# Binder design against 6,7-dimethyl-8-ribityllumazine synthase

The target is 6,7-dimethyl-8-ribityllumazine synthase from Gammaproteobacteria.

Target sequence: MNDAPDFKDCFNNIAKKKILIVSTTWNKDLLSPLMDVITKTANDHKVDHEISFCPGSLELAASIIRAKPDQYDGVLAIGLVIRGDTPHFKLVSKQSFQDLASVALEFHSTPLINGVLTVDNKVQAEERINPEKMNKGKEFIESLFQMMSS

Starting minibinder: SIDVSLRVDLKKKRATLFAVDDSDKGTKEFFAEFNYKTNEEVLDNFDKFLDAVFDDEDVEVSFDLF

All structures and binding outcomes here come from computation; none has been measured.

## The first strand

Is complex formation favored or disfavored by L6H? In the template, meaning the best design so far, binder L6 sits in the first strand against target A101.

Prediction: Disfavored. Histidine still touches A101, but its polar ring probably suits this nonpolar spot less well than leucine.

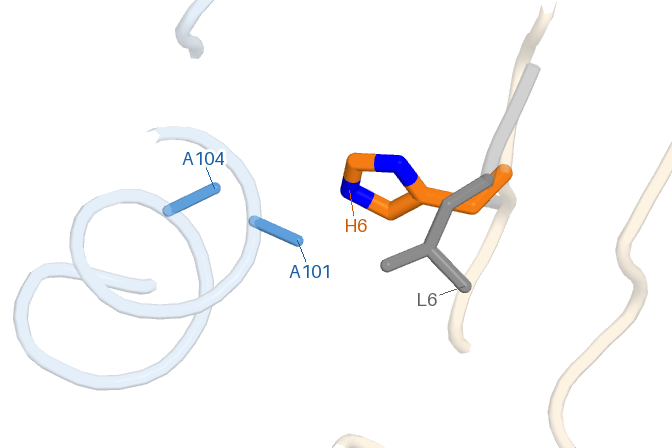
L6H near target A101 and A104, with the old side chain gray, the new one orange and target residues blue. These views use one predicted model apiece and draw its polar contacts as dashes; a bond that most other predictions lack is treated as absent in the text.

Does S1E reduce the binder's affinity? Binder S1 touches target V119 and R128, hydrogen-bonds to R128, and bonds through its backbone to Q124.

Prediction: Yes, affinity seems to decrease. Glutamate keeps the packing and forms a salt bridge with R128, but the Q124 bond disappears. Pairing charges apparently does not make up for serine's compact fit.

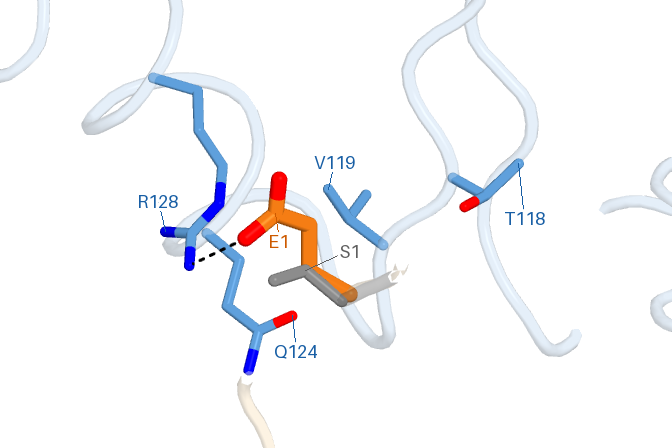
S1E with target T118, V119, Q124 and R128.

If I2F were made, would binding suffer? Binder I2 is held to target T118 by backbone hydrogen bonds.

Prediction: Yes, binding would suffer. Those bonds survive, but binder S1 loses its bond to target Q124. The bulky ring may unsettle the tip of the strand.

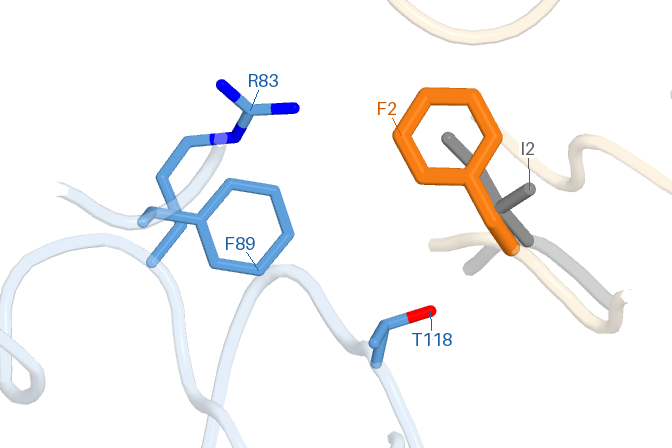
I2F with target R83, F89 and T118.

## The helix and the ends of the first strand

True or false: with F46Y, the binder no longer binds as well as the template. Binder F46, in the helix, rests against target F97, Q98 and A101.

Prediction: False; it binds better, and this candidate becomes the template. Tyrosine keeps the same partners, while salt bridges from binder D3 to target K136 and binder D55 to target K90 drop out. The hydroxyl may suit the polar surroundings of Q98, though the contacts leave the gain unexplained.

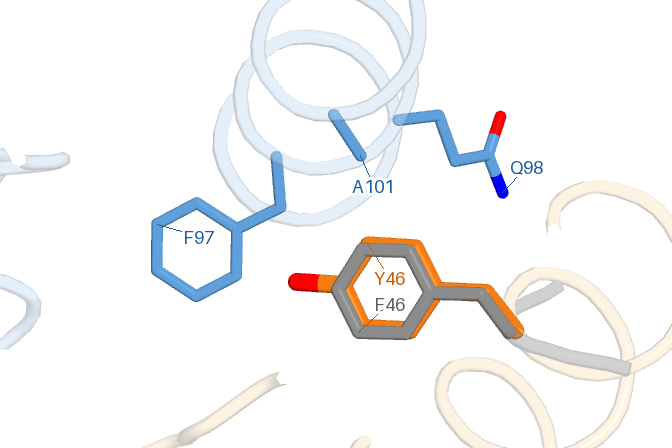
F46Y with target F97, Q98 and A101.

If we introduce S1T, does binding go down? In this template, binder S1 touches target V119 and hydrogen-bonds to R128 and, through its backbone, to D120.

Prediction: Yes, it drops. Threonine trades the D120 bond for bonds to Q124 and adds packing against R128. Even an extra methyl group may shift the strand's tip unfavorably.

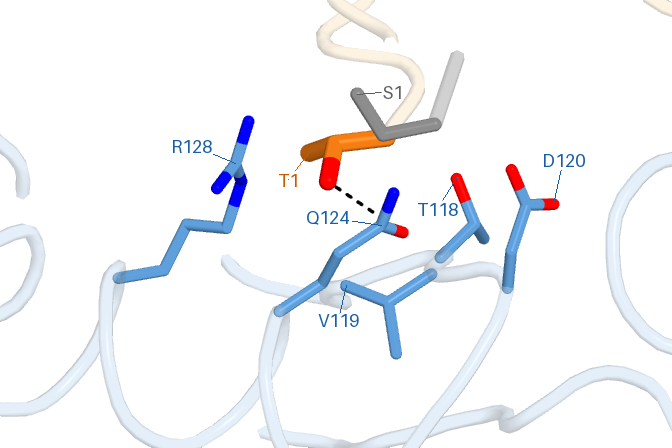
S1T with target T118, V119, D120, Q124 and R128.

Is the interaction likely to be reinforced by L10F? Binder L10, in the loop after the first strand, leans on target H108.

Prediction: Yes, likely reinforced, so the template now carries L10F+F46Y. Phenylalanine reaches target L105 as well as H108, and probably covers more nonpolar surface.

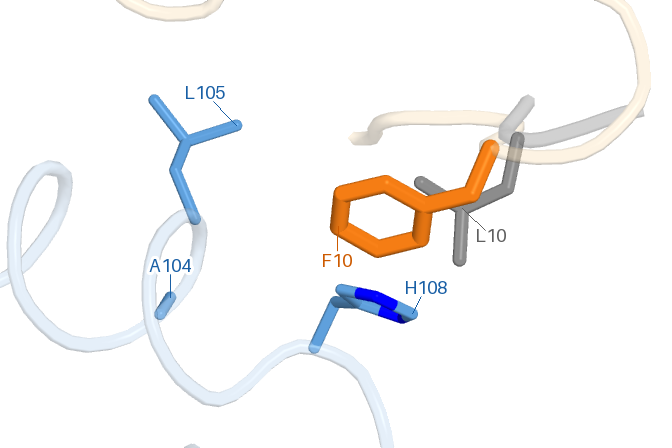
L10F with target A104, L105 and H108.

## The strands and the helix face

Does F18V favor or disfavor complex formation? Binder F18, in the second strand, has no lasting contact with the target.

Prediction: Neither; formation is about the same. Valine also stays clear of the target, which probably explains the indifference. The template keeps F18.

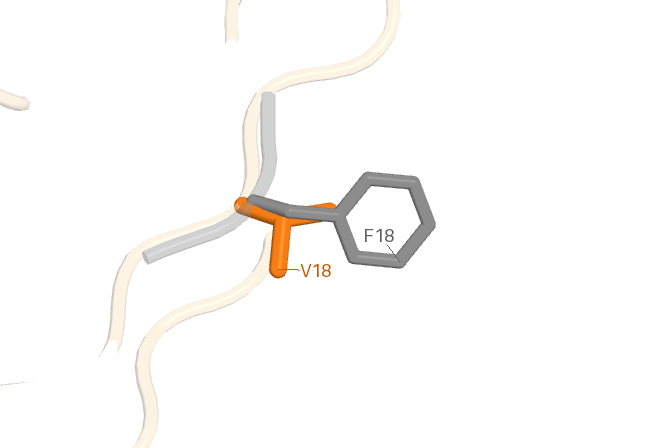
F18V, with no target residue near enough to be drawn.

Does L43F lower affinity? Binder L43, in the helix, nestles against target Q98, A101, S102 and L105, with a backbone hydrogen bond to Q98.

Prediction: Yes, affinity seems to fall sharply. Phenylalanine loses the A101 contact and the hydrogen bond. Binder L6 also leaves target A101, and binder D55 loses its salt bridge to target K94. The ring may be too large, wedging the surfaces apart.

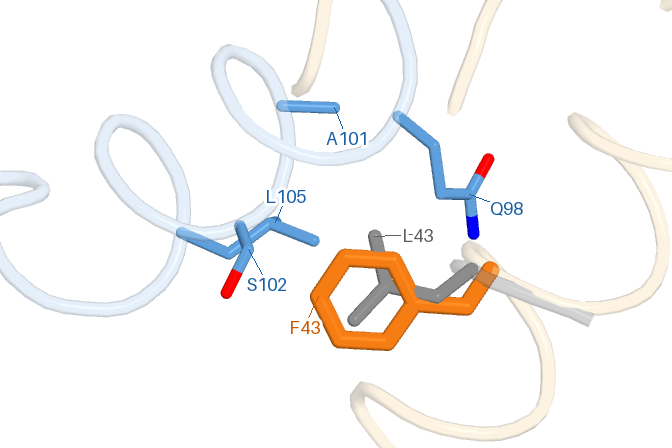
L43F with target Q98, A101, S102 and L105.

Would binding suffer if I2V were made? Binder I2 pairs its backbone with target T118.

Prediction: No, it would hold steady, and I2 stays. Valine preserves the backbone bonds. Unlike phenylalanine, it shares isoleucine's compact, beta-branched shape, which tends to suit strands.

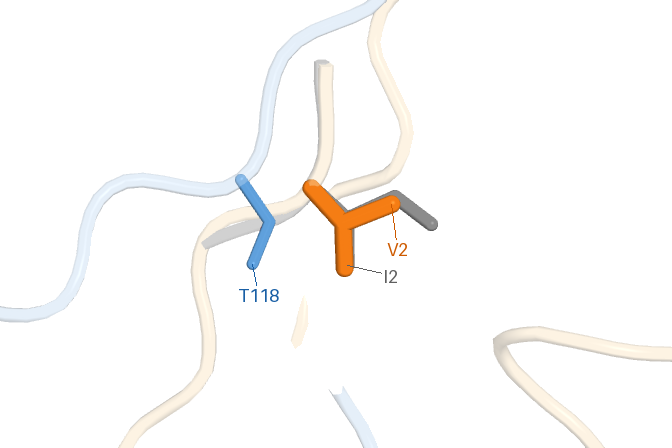
I2V beside target T118.

True or false: S1H leaves the binder binding less well than the template. Binder S1 contacts target V119 and hydrogen-bonds to D120 and R128.

Prediction: True, it binds less well. Histidine retains all of these and adds packing on R128, so lost contacts are not the explanation. As with glutamate and threonine, extra bulk may be the cost.

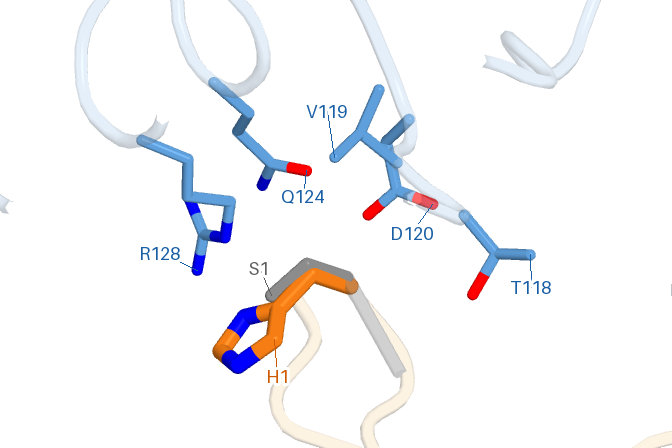
S1H with target T118, V119, D120, Q124 and R128.

If we introduce F54V, does binding fall? Binder F54, late in the helix, lies against target F89, S93, K94 and F97, and its backbone hydrogen-bonds to K90.

Prediction: Yes, it drops steeply. Valine touches only K90, and binder D47 replaces D55 in a salt bridge with target K94. A small side chain evidently cannot span the broad patch that the ring covers.

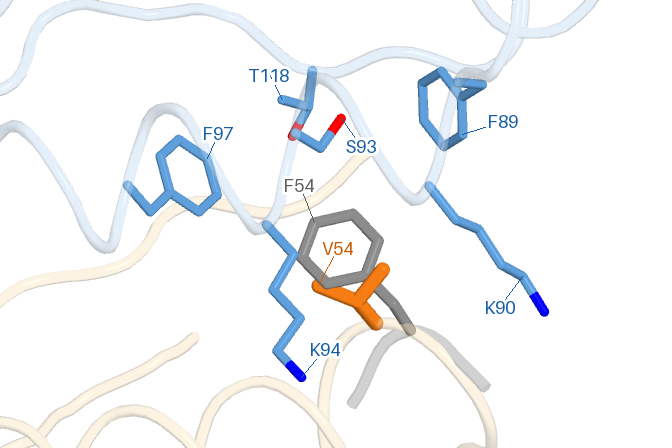
F54V with target F89, K90, S93, K94, F97 and T118.

Is V42I likely to reinforce the interaction? Binder V42, in the helix, touches target L105.

Prediction: No, likely left as is, so V42 remains. Isoleucine keeps that contact. Binder F54 gains target T118, while binder L6 and V8 lose target A101 and L105, respectively; these shifts may cancel out.

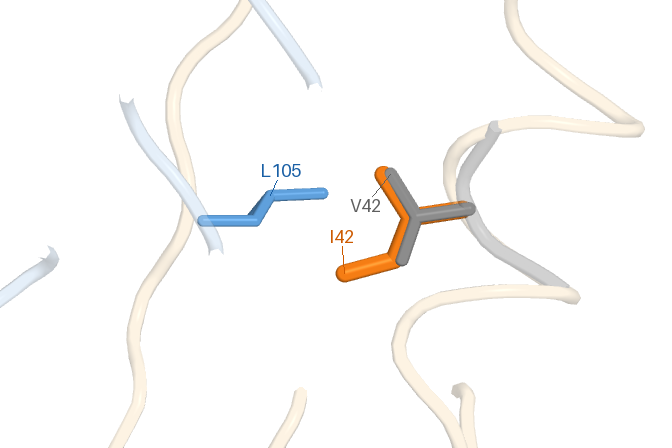
V42I beside target L105.

Is complex formation favored or disfavored by S1E on the L10F+F46Y template? Binder S1 here touches target V119 and bonds to D120 and R128.

Prediction: Disfavored, as before. Glutamate packs on V119 and R128 and forms a salt bridge with R128, but gives up the D120 bond. Serine's small size again seems to matter more than charge.

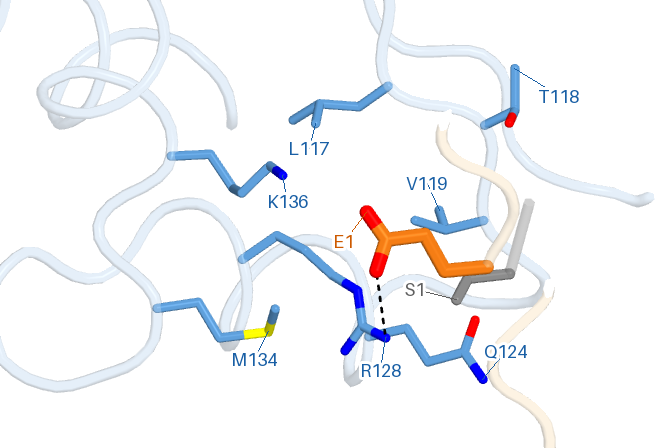
S1E with nearby target residues, including V119, Q124, R128 and K136.

Does L6Y reduce affinity? Binder L6 lies against target A101.

Prediction: Yes, affinity seems to decrease greatly. Tyrosine still touches A101, so the contacts alone do not explain it. Together with histidine, it suggests that a rigid ring with a polar group fits poorly here.

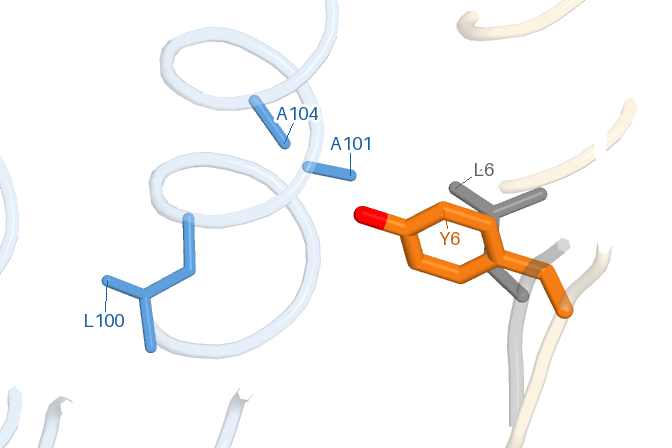
L6Y with target L100, A101 and A104.

## Along the helix

If D55Y were made, would binding suffer? In the current template, binder D55, near the helix's end, forms salt bridges with target K90 and K94.

Prediction: No, it would hold steady, and the substitution is not kept. Tyrosine packs on K90 and hydrogen-bonds to the backbone of target L91. Binder D47 picks up target K94 and Q98, while binder F54 loses target F89. Gains and losses may balance.

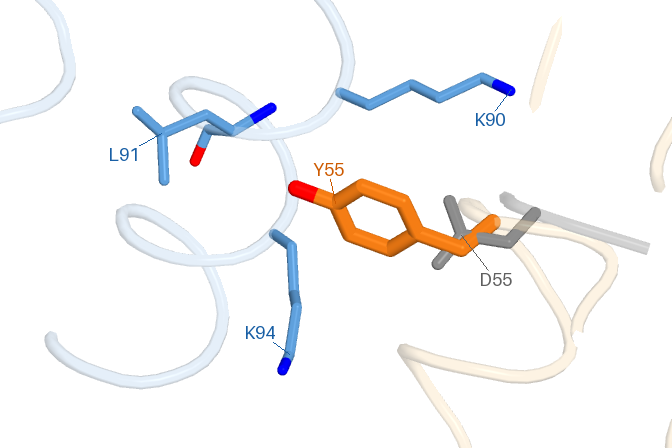
D55Y with target K90, L91 and K94.

True or false: with D55F, the binder falls short of the template. This substitution also replaces the aspartate that pairs with target K90 and K94.

Prediction: False; it binds about as well, and D55 stays. Phenylalanine lies against both lysines, whose long carbon chains can accommodate a ring. Again binder D47 bridges to target K94 and binder F54 loses target F89. The charge at position 55 appears replaceable.

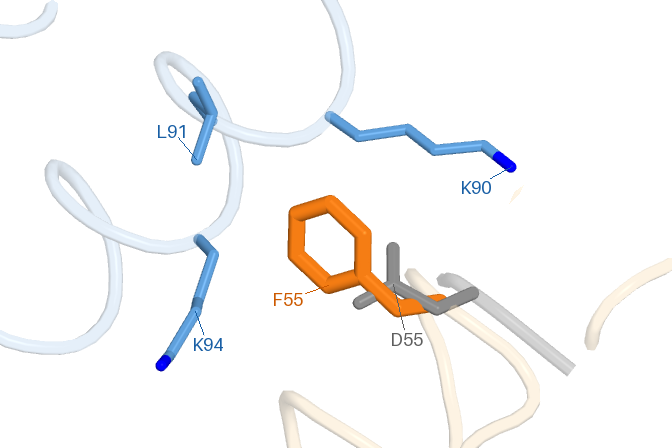
D55F with target K90, L91 and K94.

If we introduce D47G, does binding go down? Binder D47, midway along the helix, only grazes target Q98.

Prediction: No, it goes up, and this candidate becomes the template. The glycine backbone hydrogen-bonds to Q98, and binder D3 gains a salt bridge with target R128. Removing the side chain may let the helix settle closer, outweighing glycine's usual cost to helix stability.

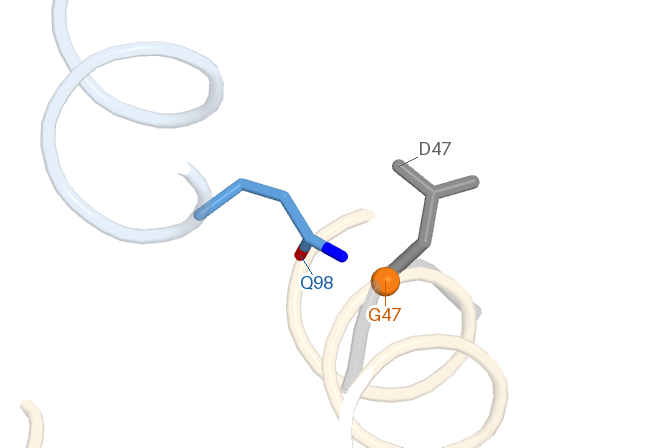
D47G beside target Q98.

Is the interaction likely to be strengthened by L43A? Binder L43 packs against target A101, S102 and L105 and bonds through its backbone to Q98.

Prediction: No, likely undermined. Alanine merely brushes Q98 and L105. Binder L50 gains contact with target Q98, but the links from binder G47 to target Q98 and binder D3 to target R128 vanish. Alanine probably underfills a space that phenylalanine overfills.

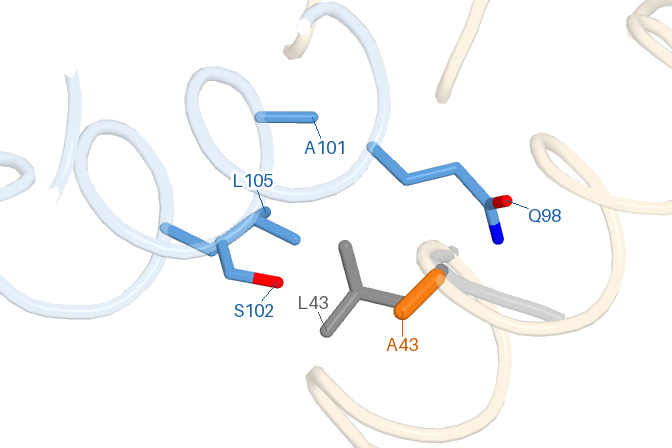
L43A with target Q98, A101, S102 and L105.

## What the target wants from a binder

The best design carries L10F+F46Y+D47G. It is predicted to bind far better than the starting minibinder, and its interface is modelled with confidence.

Final sequence: SIDVSLRVDFKKKRATLFAVDDSDKGTKEFFAEFNYKTNEEVLDNYGKFLDAVFDDEDVEVSFDLF

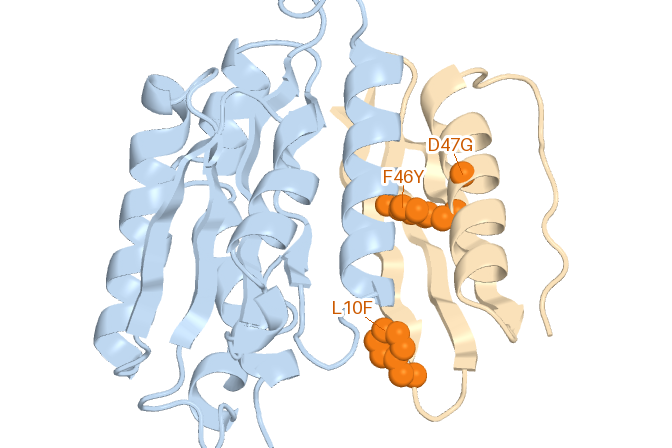
The final complex, with the target pale blue, the binder pale orange and the side chains that differ from the start as orange spheres.

The predictions favor a binder that covers the target's helical surface from F89 to L105 with well-fitted, largely nonpolar side chains. On the binder's helix, that means a medium-sized leucine at 43, tyrosine at 46 against target F97, Q98 and A101, and a broad ring at 54. Glycine at 47 is preferred to aspartate beside target Q98. Binder positions 42 and 55 are more forgiving: the first accepts valine or isoleucine, the second aspartate or an aromatic ring.

Along the binder's first strand and loop, the predictions favor a small serine at 1 near target R128, isoleucine or valine at 2 for backbone pairing with target T118, leucine at 6 against target A101, and phenylalanine at 10 over target L105 and H108.

They argue against larger residues at binder position 1, even those that add a salt bridge, and against rings at 2, 6 or 43. They also disfavor shrinking 43 or 54, and the largest predicted losses come from L6Y, L43F and F54V.